# Mutational analysis of a minibinder against a TIR domain-containing protein

The target was a TIR domain-containing protein from the Microgenomates group.

Target sequence: MASLIILHATDASDEAEGLQTQLSGEGITAMTFSEVLLEGPLNIAELVASSAGVIFILTNGLLNDMVCLTMAKQAMKAQKGLPVIFEDITTPAWSGRPFRLMPSDMYEVEWGFFVTQIRSYISFAELCRSIDDSMVTETAEEVLSEEGIESGPEVV

Starting minibinder: DIDFFEAVYEYAEKILKSKDPKEIKRLFRELKAVAKDEIRRDDVPGFSKRYAREIYNFAQRMLNL

Backbone model:
């Protein structure tokens, strides 16, 4: 299963945890960056490649942290980035328009767009992973045809 | 365009659930067509078009298998 990451600097840890909880209420599981860092050595390229999407909380802390900045830029280049703000800041051009997740008349609309884009990213990533697994299984079955019973269904 | 992201979600979910190879090919053809329409629109953001190109290329690759 492809994972969703909430990338943040230390100045937005509370916002990241709050967002994680809100997404869980939508049936969407995400890891905060604080949780990612506890799992072991950081490999930015591997994290972006294996993720379904990278939500990043645009704060001055993120923009001044080379690890966070590098990962956010790589996520946008891979078409996996979802920039969000909880307060107004000057946003960099490379992030495009962030989702505005602060109180306003437009909050429910912003939230709806955000969740929809997340669901698209998650489902597409799952589709890619499912098809890759199916292709690997077919290749292994052809090589190991003597057993024949390990083939998955003929789907995808 | 938000409608495009929703369409990608719906097609991906249908393809993931299908066990019929003919239905799967039809769904990929339709997804490819929806992505092509998004690429051609002049009223959507560039990031949406870049995502649509990835979807289009993926669907085309699957149809060539």
């Amino acid at each position: 299963m492809a994972s969703l990451i909430i990338l943040h600097a230390t100045d937005a840890s509370d916002e990241a945890e709050g967002l994680q909880t809100q997404l869980s209420g939508e049936g969407i599981t995400a890891m905060t960056f604080s949780e990612v860092l506890l799992e072991g050595p950081l490999n930015i390229a591997e994290l972006v490649a294996s993720s379904a999407g990278v939500i990043f909380i645009l704060t001055n802390g993120l923009l001044n942290d080379m690890v966070c900045l590098t990962m956010a830029k790589q996520a946008m280049k891979a078409q996996k980035g979802l920039p969000v703000i909880f307060e107004d800041i000057t946003t960099p051009a490379w992030s495009g328009r962030p989702f505005r997740l602060m109180p306003s008349d437009m909050y429910e609309v912003e939230w709806g767009f955000f969740v929809t884009q997340i669901r698209s990213y998650i489902s597409f990533a799952e589709l890619c992973r499912s098809i890759d697994d199916s292709m690997v299984t077919e290749t292994a079955e052809e090589v190991l045809s003597e057993e024949g019973i390990e083939s998955g269904p003929e789907v995808v | 365009d938000i409608d495009f992201f929703e369409a990608v979600y719906e097609y991906a979910e249908k393809i993931l659930k299908s066990k019929d190879p003919k239905e799967i090919k039809r769904l990929f053809r339709e997804l490819k067509a929806v992505a092509k329409d998004e690429i051609r629109r002049d009223d959507v953001p560039g990031f949406s078009k870049r995502y649509a190109r990835e979807i289009y290329n993926f669907a085309q690759r699957m149809l060539n298998l």

All structures and binding effects described here were predicted computationally, and none was measured.

## 1. Glu38 to Gln

The starting design served as the first reference. Binder Glu38, in helix 2, had no stable target contact. Mutation to Gln left predicted affinity essentially unchanged, and the reference stood. The pose shifted, but Gln38 also made no lasting contact, suggesting that this charge mattered little.

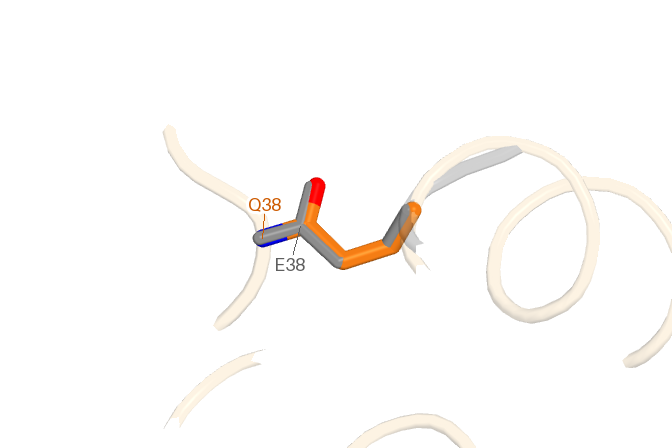
Glu38 to Gln, with the old side chain gray and the new one orange; target residues, blue in close-ups, are too distant to appear. The close-ups each come from a single predicted structure, whose polar contacts are dashed; a bond that most other predictions lack is treated as absent in the text.

## 2. Phe47 to Leu

Phe47, in binder helix 3, only grazed target Gln79 and Gln117. With Leu, predicted affinity decreased sharply. No reliable binding pose emerged, a result that the ring's marginal contacts did not explain.

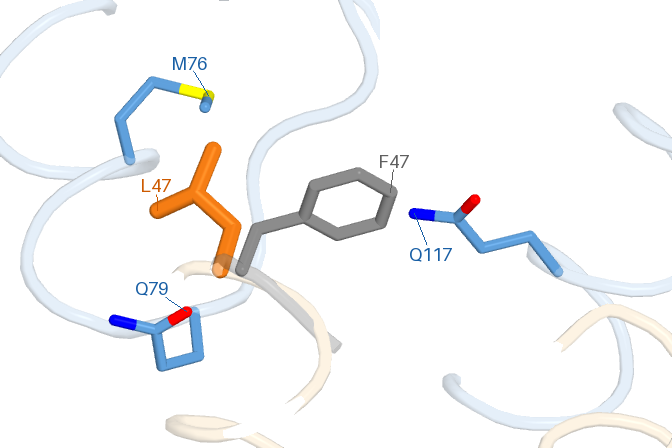
Phe47 to Leu, overlaid on the reference pose beside target Met76, Gln79 and Gln117.

## 3. Glu54 to Lys

Binder Glu54, in helix 3, rested against target Gln79. Predicted affinity increased with Lys, and this candidate became the reference. Lys54 kept that contact, reached target Phe124 and hydrogen-bonded to the backbone of target Ala78. Its amine can donate to a carbonyl, as a carboxylate cannot, which probably contributed to the gain.

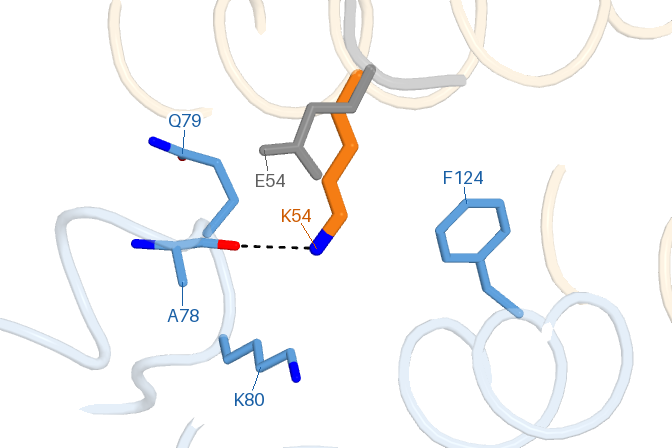
Glu54 to Lys, with target Ala78, Gln79, Lys80 and Phe124.

## 4. Leu65 to Phe

The binder's terminal Leu65 lay against target Met135. Introducing Phe decreased predicted affinity. The ring touched both Met135 and Glu138 of the target, but the pose shifted, so accommodating it may have compromised the fit elsewhere.

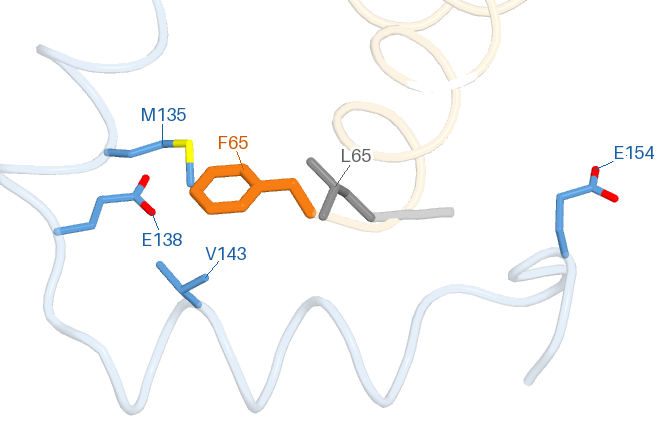
Leu65 to Phe, with target Met135, Glu138, Val143 and Glu154.

## 5. Tyr9 to His

In binder helix 1, Tyr9 contacted target Arg119 and Ser123. The His candidate showed increased predicted affinity and became the reference, retaining Lys54. His9 preserved both contacts and added a hydrogen bond to Ser123, probably because its smaller ring placed a nitrogen within reach of the hydroxyl.

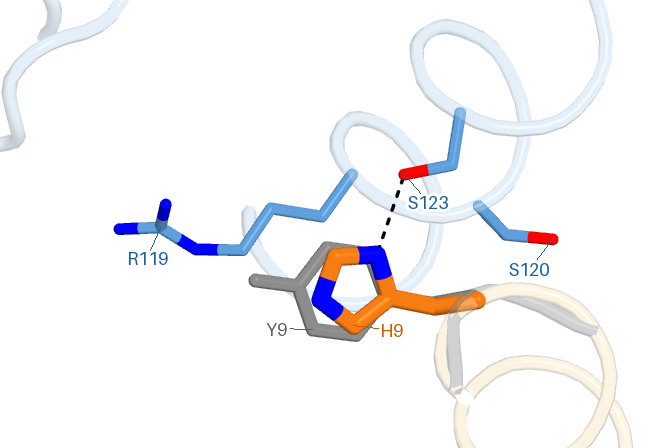
Tyr9 to His, with target Arg119, Ser120 and Ser123.

## 6. Phe5 to Gln

Binder Phe5, in helix 1, sat against target Gln117 and Ser120, with a backbone hydrogen bond to the latter. Gln caused a large decrease in predicted affinity. The binder could not be placed reliably, suggesting that a flexible amide was a poor substitute for the broad nonpolar ring.

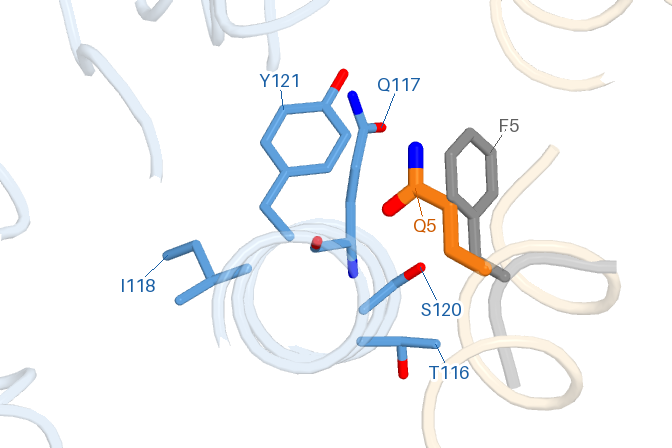
Phe5 to Gln, overlaid on the reference pose near target Thr116, Gln117, Ser120 and Tyr121.

## 7. Glu13 to Val and Ile55 to Trp

Binder Glu13 (helix 1) hydrogen-bonded to target Ser123 near the like-charged target Glu126, while binder Ile55 (helix 3) contacted target Phe124. Together, the mutations greatly decreased predicted affinity.

Val13 made no stable contact, and Trp55 touched target Phe124 and Leu127 in a shifted pose. Binder Phe5, His9 and Ala12 each lost an interaction. The missing hydrogen bond, the bulky indole or both may have displaced helix 1.

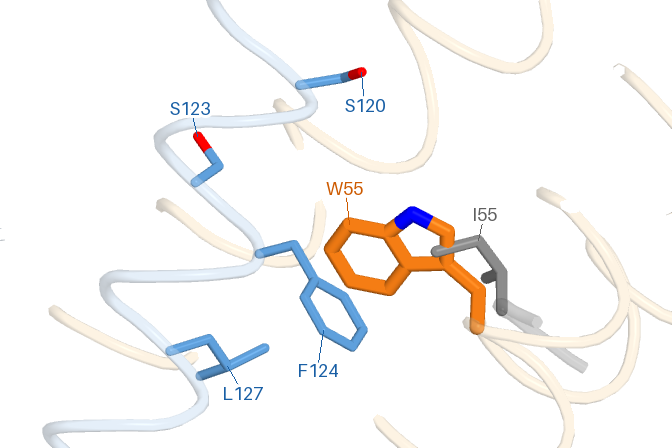
Ile55 to Trp, with target Ser120, Ser123, Phe124 and Leu127.

## 8. Tyr51 to Ser

Tyr51, in binder helix 3, hydrogen-bonded to target Ser120 and leaned on target Tyr121. Predicted affinity decreased steeply with Ser, and no dependable pose remained. Although Ser retains a hydroxyl, it was probably too short to reproduce either interaction.

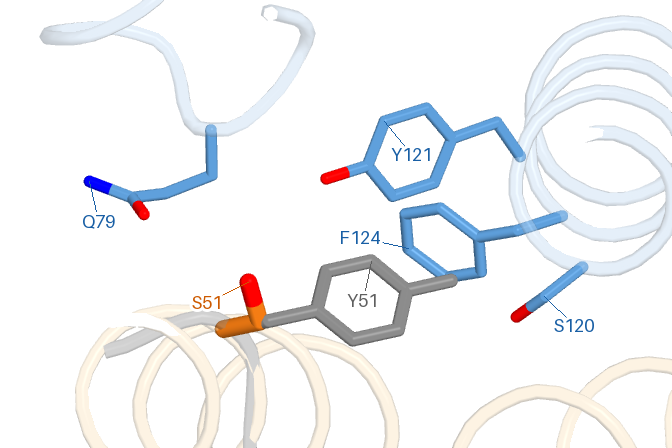
Tyr51 to Ser, overlaid on the reference pose with target Gln79, Ser120, Tyr121 and Phe124.

## 9. Ala12 to Gly and Leu16 to Lys

In binder helix 1, Ala12 touched target Ser123 and Leu127, and Leu16 touched target Glu126 and Leu127. The pair of mutations decreased predicted affinity.

Lys16 kept its neighbors and formed a salt bridge with Glu126, whereas Gly12 only brushed Leu127. As the pose shifted, binder Val8 met target Ser120 and binder His9 lost its packing against Ser123. Glycine's missing methyl group and low helix propensity may have outweighed the salt bridge, although neither mutation was tested alone.

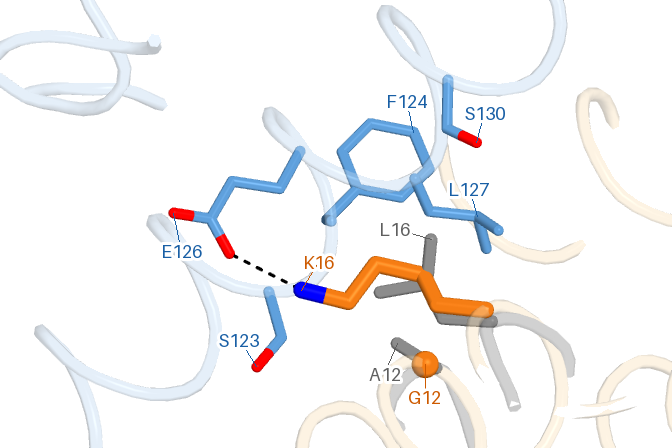
Ala12 to Gly and Leu16 to Lys, near target Ser123, Glu126 and Leu127.

## 10. Arg50 to Lys

Binder Arg50, in helix 3, lay alongside target Gln79. Lys made no appreciable difference to predicted affinity and was not adopted. It retained the contact, suggesting that either long, cationic side chain sufficed.

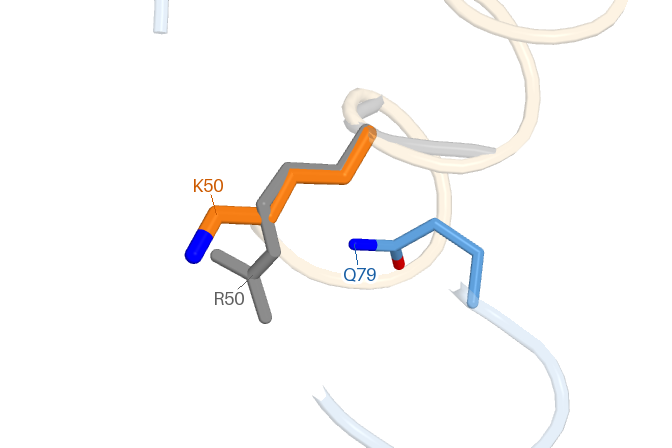
Arg50 to Lys, with target Gln79.

## 11. Leu16 to Phe

Binder Leu16, which contacted target Glu126 and Leu127, was mutated to Phe. A large decrease in predicted affinity followed, and the binding pose became uncertain. The rigid ring may not have fitted a space that accommodated aliphatic chains.

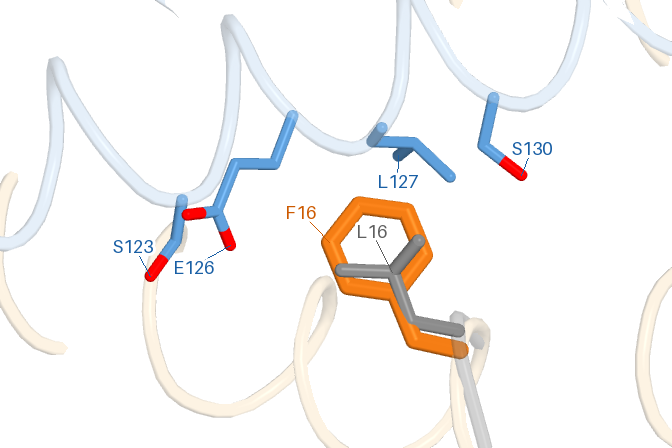
Leu16 to Phe, overlaid on the reference pose with target Ser123, Glu126, Leu127 and Ser130.

## 12. His9 to Leu and Lys54 to Leu

Binder His9 hydrogen-bonded to target Ser123, and binder Lys54 to the backbone of target Ala78. With Leu at both positions, predicted affinity decreased strongly.

Leu9 contacted target Arg119 and Ser120, and Leu54 target Gln79 and Phe124, but both hydrogen bonds disappeared. The pose moved, breaking the bond from binder Glu13 to Ser123 and separating binder Phe28 from target Leu127. Nonpolar packing apparently could not replace polar anchoring at one or both sites.

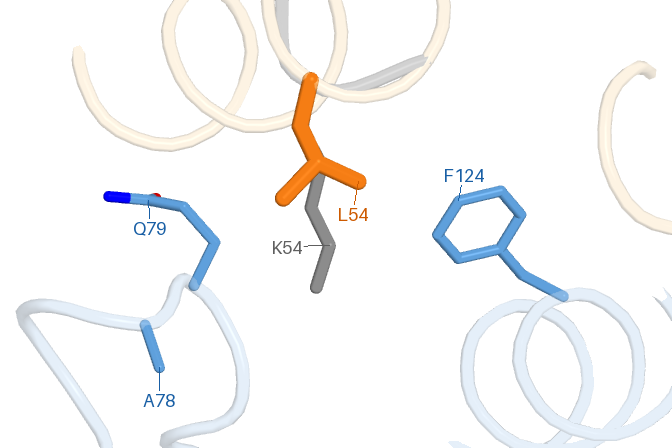
Lys54 to Leu, with target Ala78, Gln79 and Phe124.

## 13. Phe5 to Ile

This candidate placed Ile where binder Phe5 met target Gln117 and Ser120. Predicted affinity decreased greatly, and no convincing pose was found. Hydrophobicity alone seemed insufficient, pointing to a need for the ring's size or flat shape.

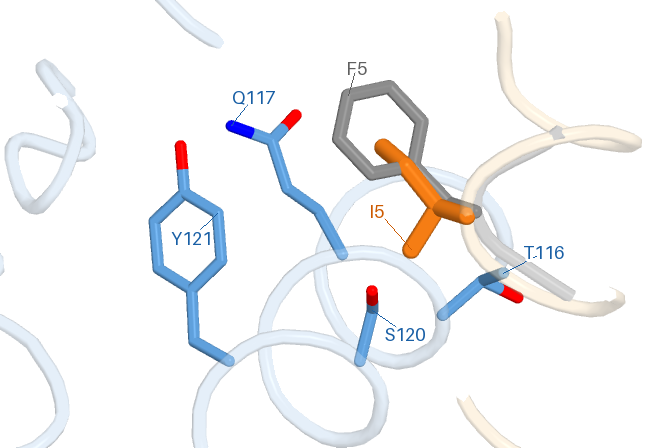
Phe5 to Ile, overlaid on the reference pose with target Thr116, Gln117, Ser120 and Tyr121.

## 14. Glu6 to Tyr and Val8 to Ile

In binder helix 1, Glu6 rested on target Thr116, and Val8 lightly touched target Ser120 and Phe124. Predicted affinity decreased for the double mutant.

Tyr6 scarcely reached Thr116, while Ile8 settled against Ser120. Binder Phe5 lost its backbone hydrogen bond, and binder His9 its packing against target Ser123. Added bulk at either position may have disturbed the seating of the helix.

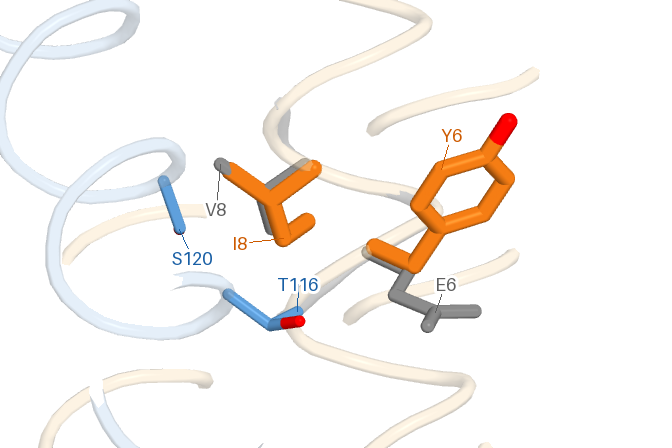
Glu6 to Tyr and Val8 to Ile, with target Thr116 and Ser120.

## 15. Phe47 to Gln and Phe58 to Val

In binder helix 3, Phe47 skimmed target Gln79 and Gln117, while Phe58 covered target Phe124, Leu127, Cys128 and Ile131. The two mutations increased predicted affinity and joined His9 and Lys54 in a new reference.

Gln47 contacted target Met76 and hydrogen-bonded to the backbone of target Gly81, while Val58 retained only Phe124. Binder Tyr51 gained contact with Phe124 and a hydrogen bond to the backbone of target Ser120, although binder Phe5 lost its bond to that residue. The new polar anchor, closer seating allowed by Val, or both could explain the gain.

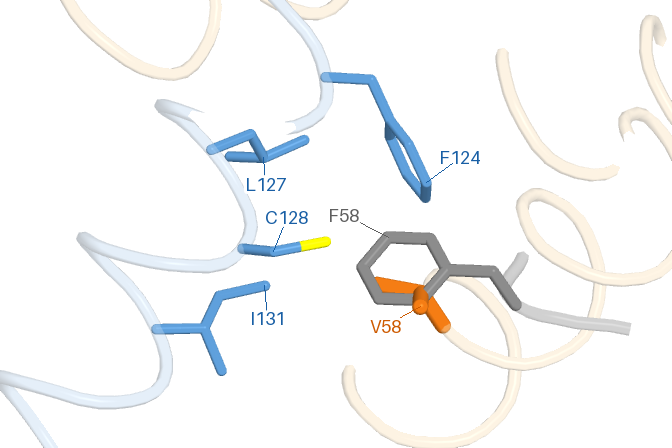
Phe58 to Val, with target Phe124, Leu127, Cys128 and Ile131.

## 16. Leu31 to Pro

Leu31, in binder helix 2, made only glancing contact with target Leu127. Pro sharply decreased predicted affinity. It had no stable target contact, but the likelier cause was distortion of the helix, since proline lacks a backbone amide hydrogen.

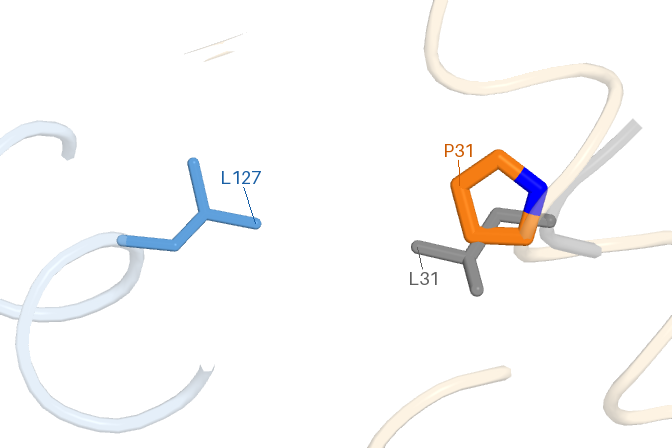
Leu31 to Pro, with target Leu127.

## 17. Lys25 to Ser

Binder Lys25, also in helix 2, had no persistent target partner. Predicted affinity held about steady with Ser, so the reference was kept. Ser25 likewise found no partner, consistent with a position outside the interface.

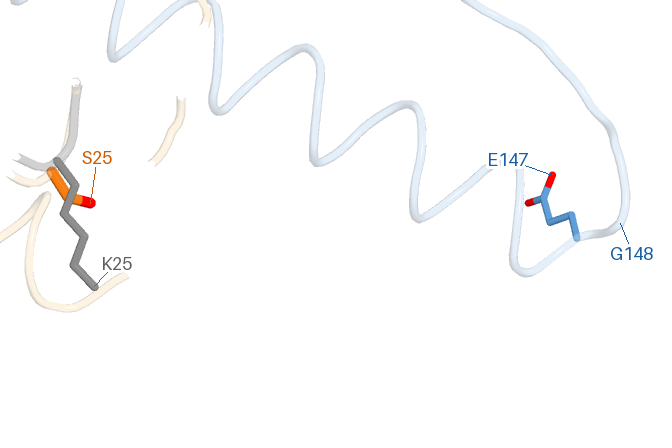
Lys25 to Ser, with target Glu147 and Gly148.

## 18. Phe5 to Leu and Ile55 to Met

Binder Phe5 now contacted target Thr116, Gln117 and Ser120, and binder Ile55 abutted target Phe124. This candidate showed a large decrease in predicted affinity and had no well-defined pose. Loss of the ring was a plausible cause, given the earlier Phe5 mutations, but Met55 may also have contributed.

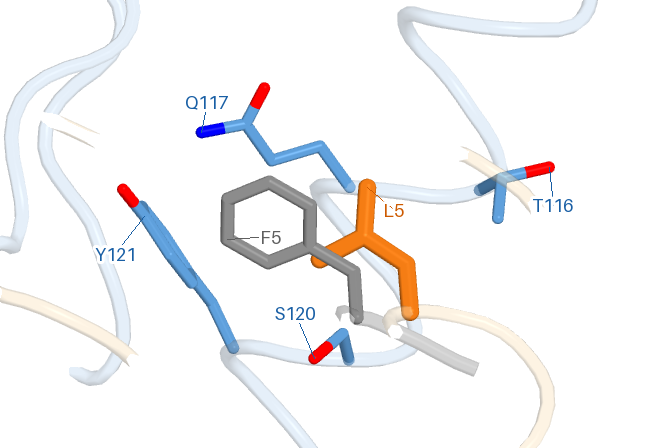
Phe5 to Leu, with target Thr116, Gln117, Ser120 and Tyr121.

## 19. Glu6 to Ser

Binder Glu6, lying against target Thr116, was shortened to Ser. Predicted affinity was about the same, and the reference remained. Ser6 hardly touched Thr116, suggesting that this contact contributed little.

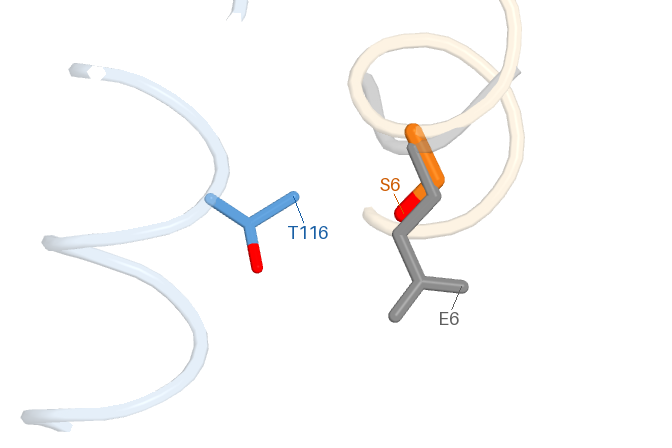
Glu6 to Ser, with target Thr116.

## Best design and target preferences

Candidate 15 was the best design, with predicted affinity greatly increased over the start. It carried Tyr9 to His, Phe47 to Gln, Glu54 to Lys and Phe58 to Val.

Final sequence: DIDFFEAVHEYAEKILKSKDPKEIKRLFRELKAVAKDEIRRDDVPGQSKRYARKIYNVAQRMLNL

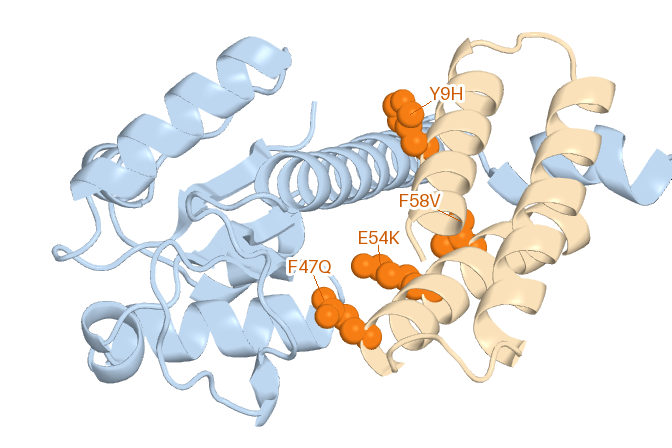
The final complex, with the target pale blue, the binder pale orange and the mutated side chains as orange spheres.

The predictions favored a binder whose helices 1 and 3 combined close packing with well-placed hydrogen bonds. Aromatic side chains were preferred at binder Phe5 and Tyr51, around target Ser120. Binder Ala12, Ile15, Leu16, Phe28, Ile55, Val58 and Met62 supplied nonpolar cover for target Phe124, Leu127 and Ile131. Polar groups suited the flanks: binder His9 and Glu13 bonded to target Ser123, and binder Lys54 and Gln47 to the target backbone at Ala78 and Gly81, although Gln47 was tested only alongside Val58.

The predictions disfavored removing the rings at binder positions 5 and 51, placing Phe at 16 or 65, Leu at 47 or Pro at 31, and making both 9 and 54 nonpolar. Mild polar mutations at 6, 25, 38 and 50 were tolerated. An added contact did not by itself increase predicted affinity, particularly when helix 1 lost its packing against target Ser123.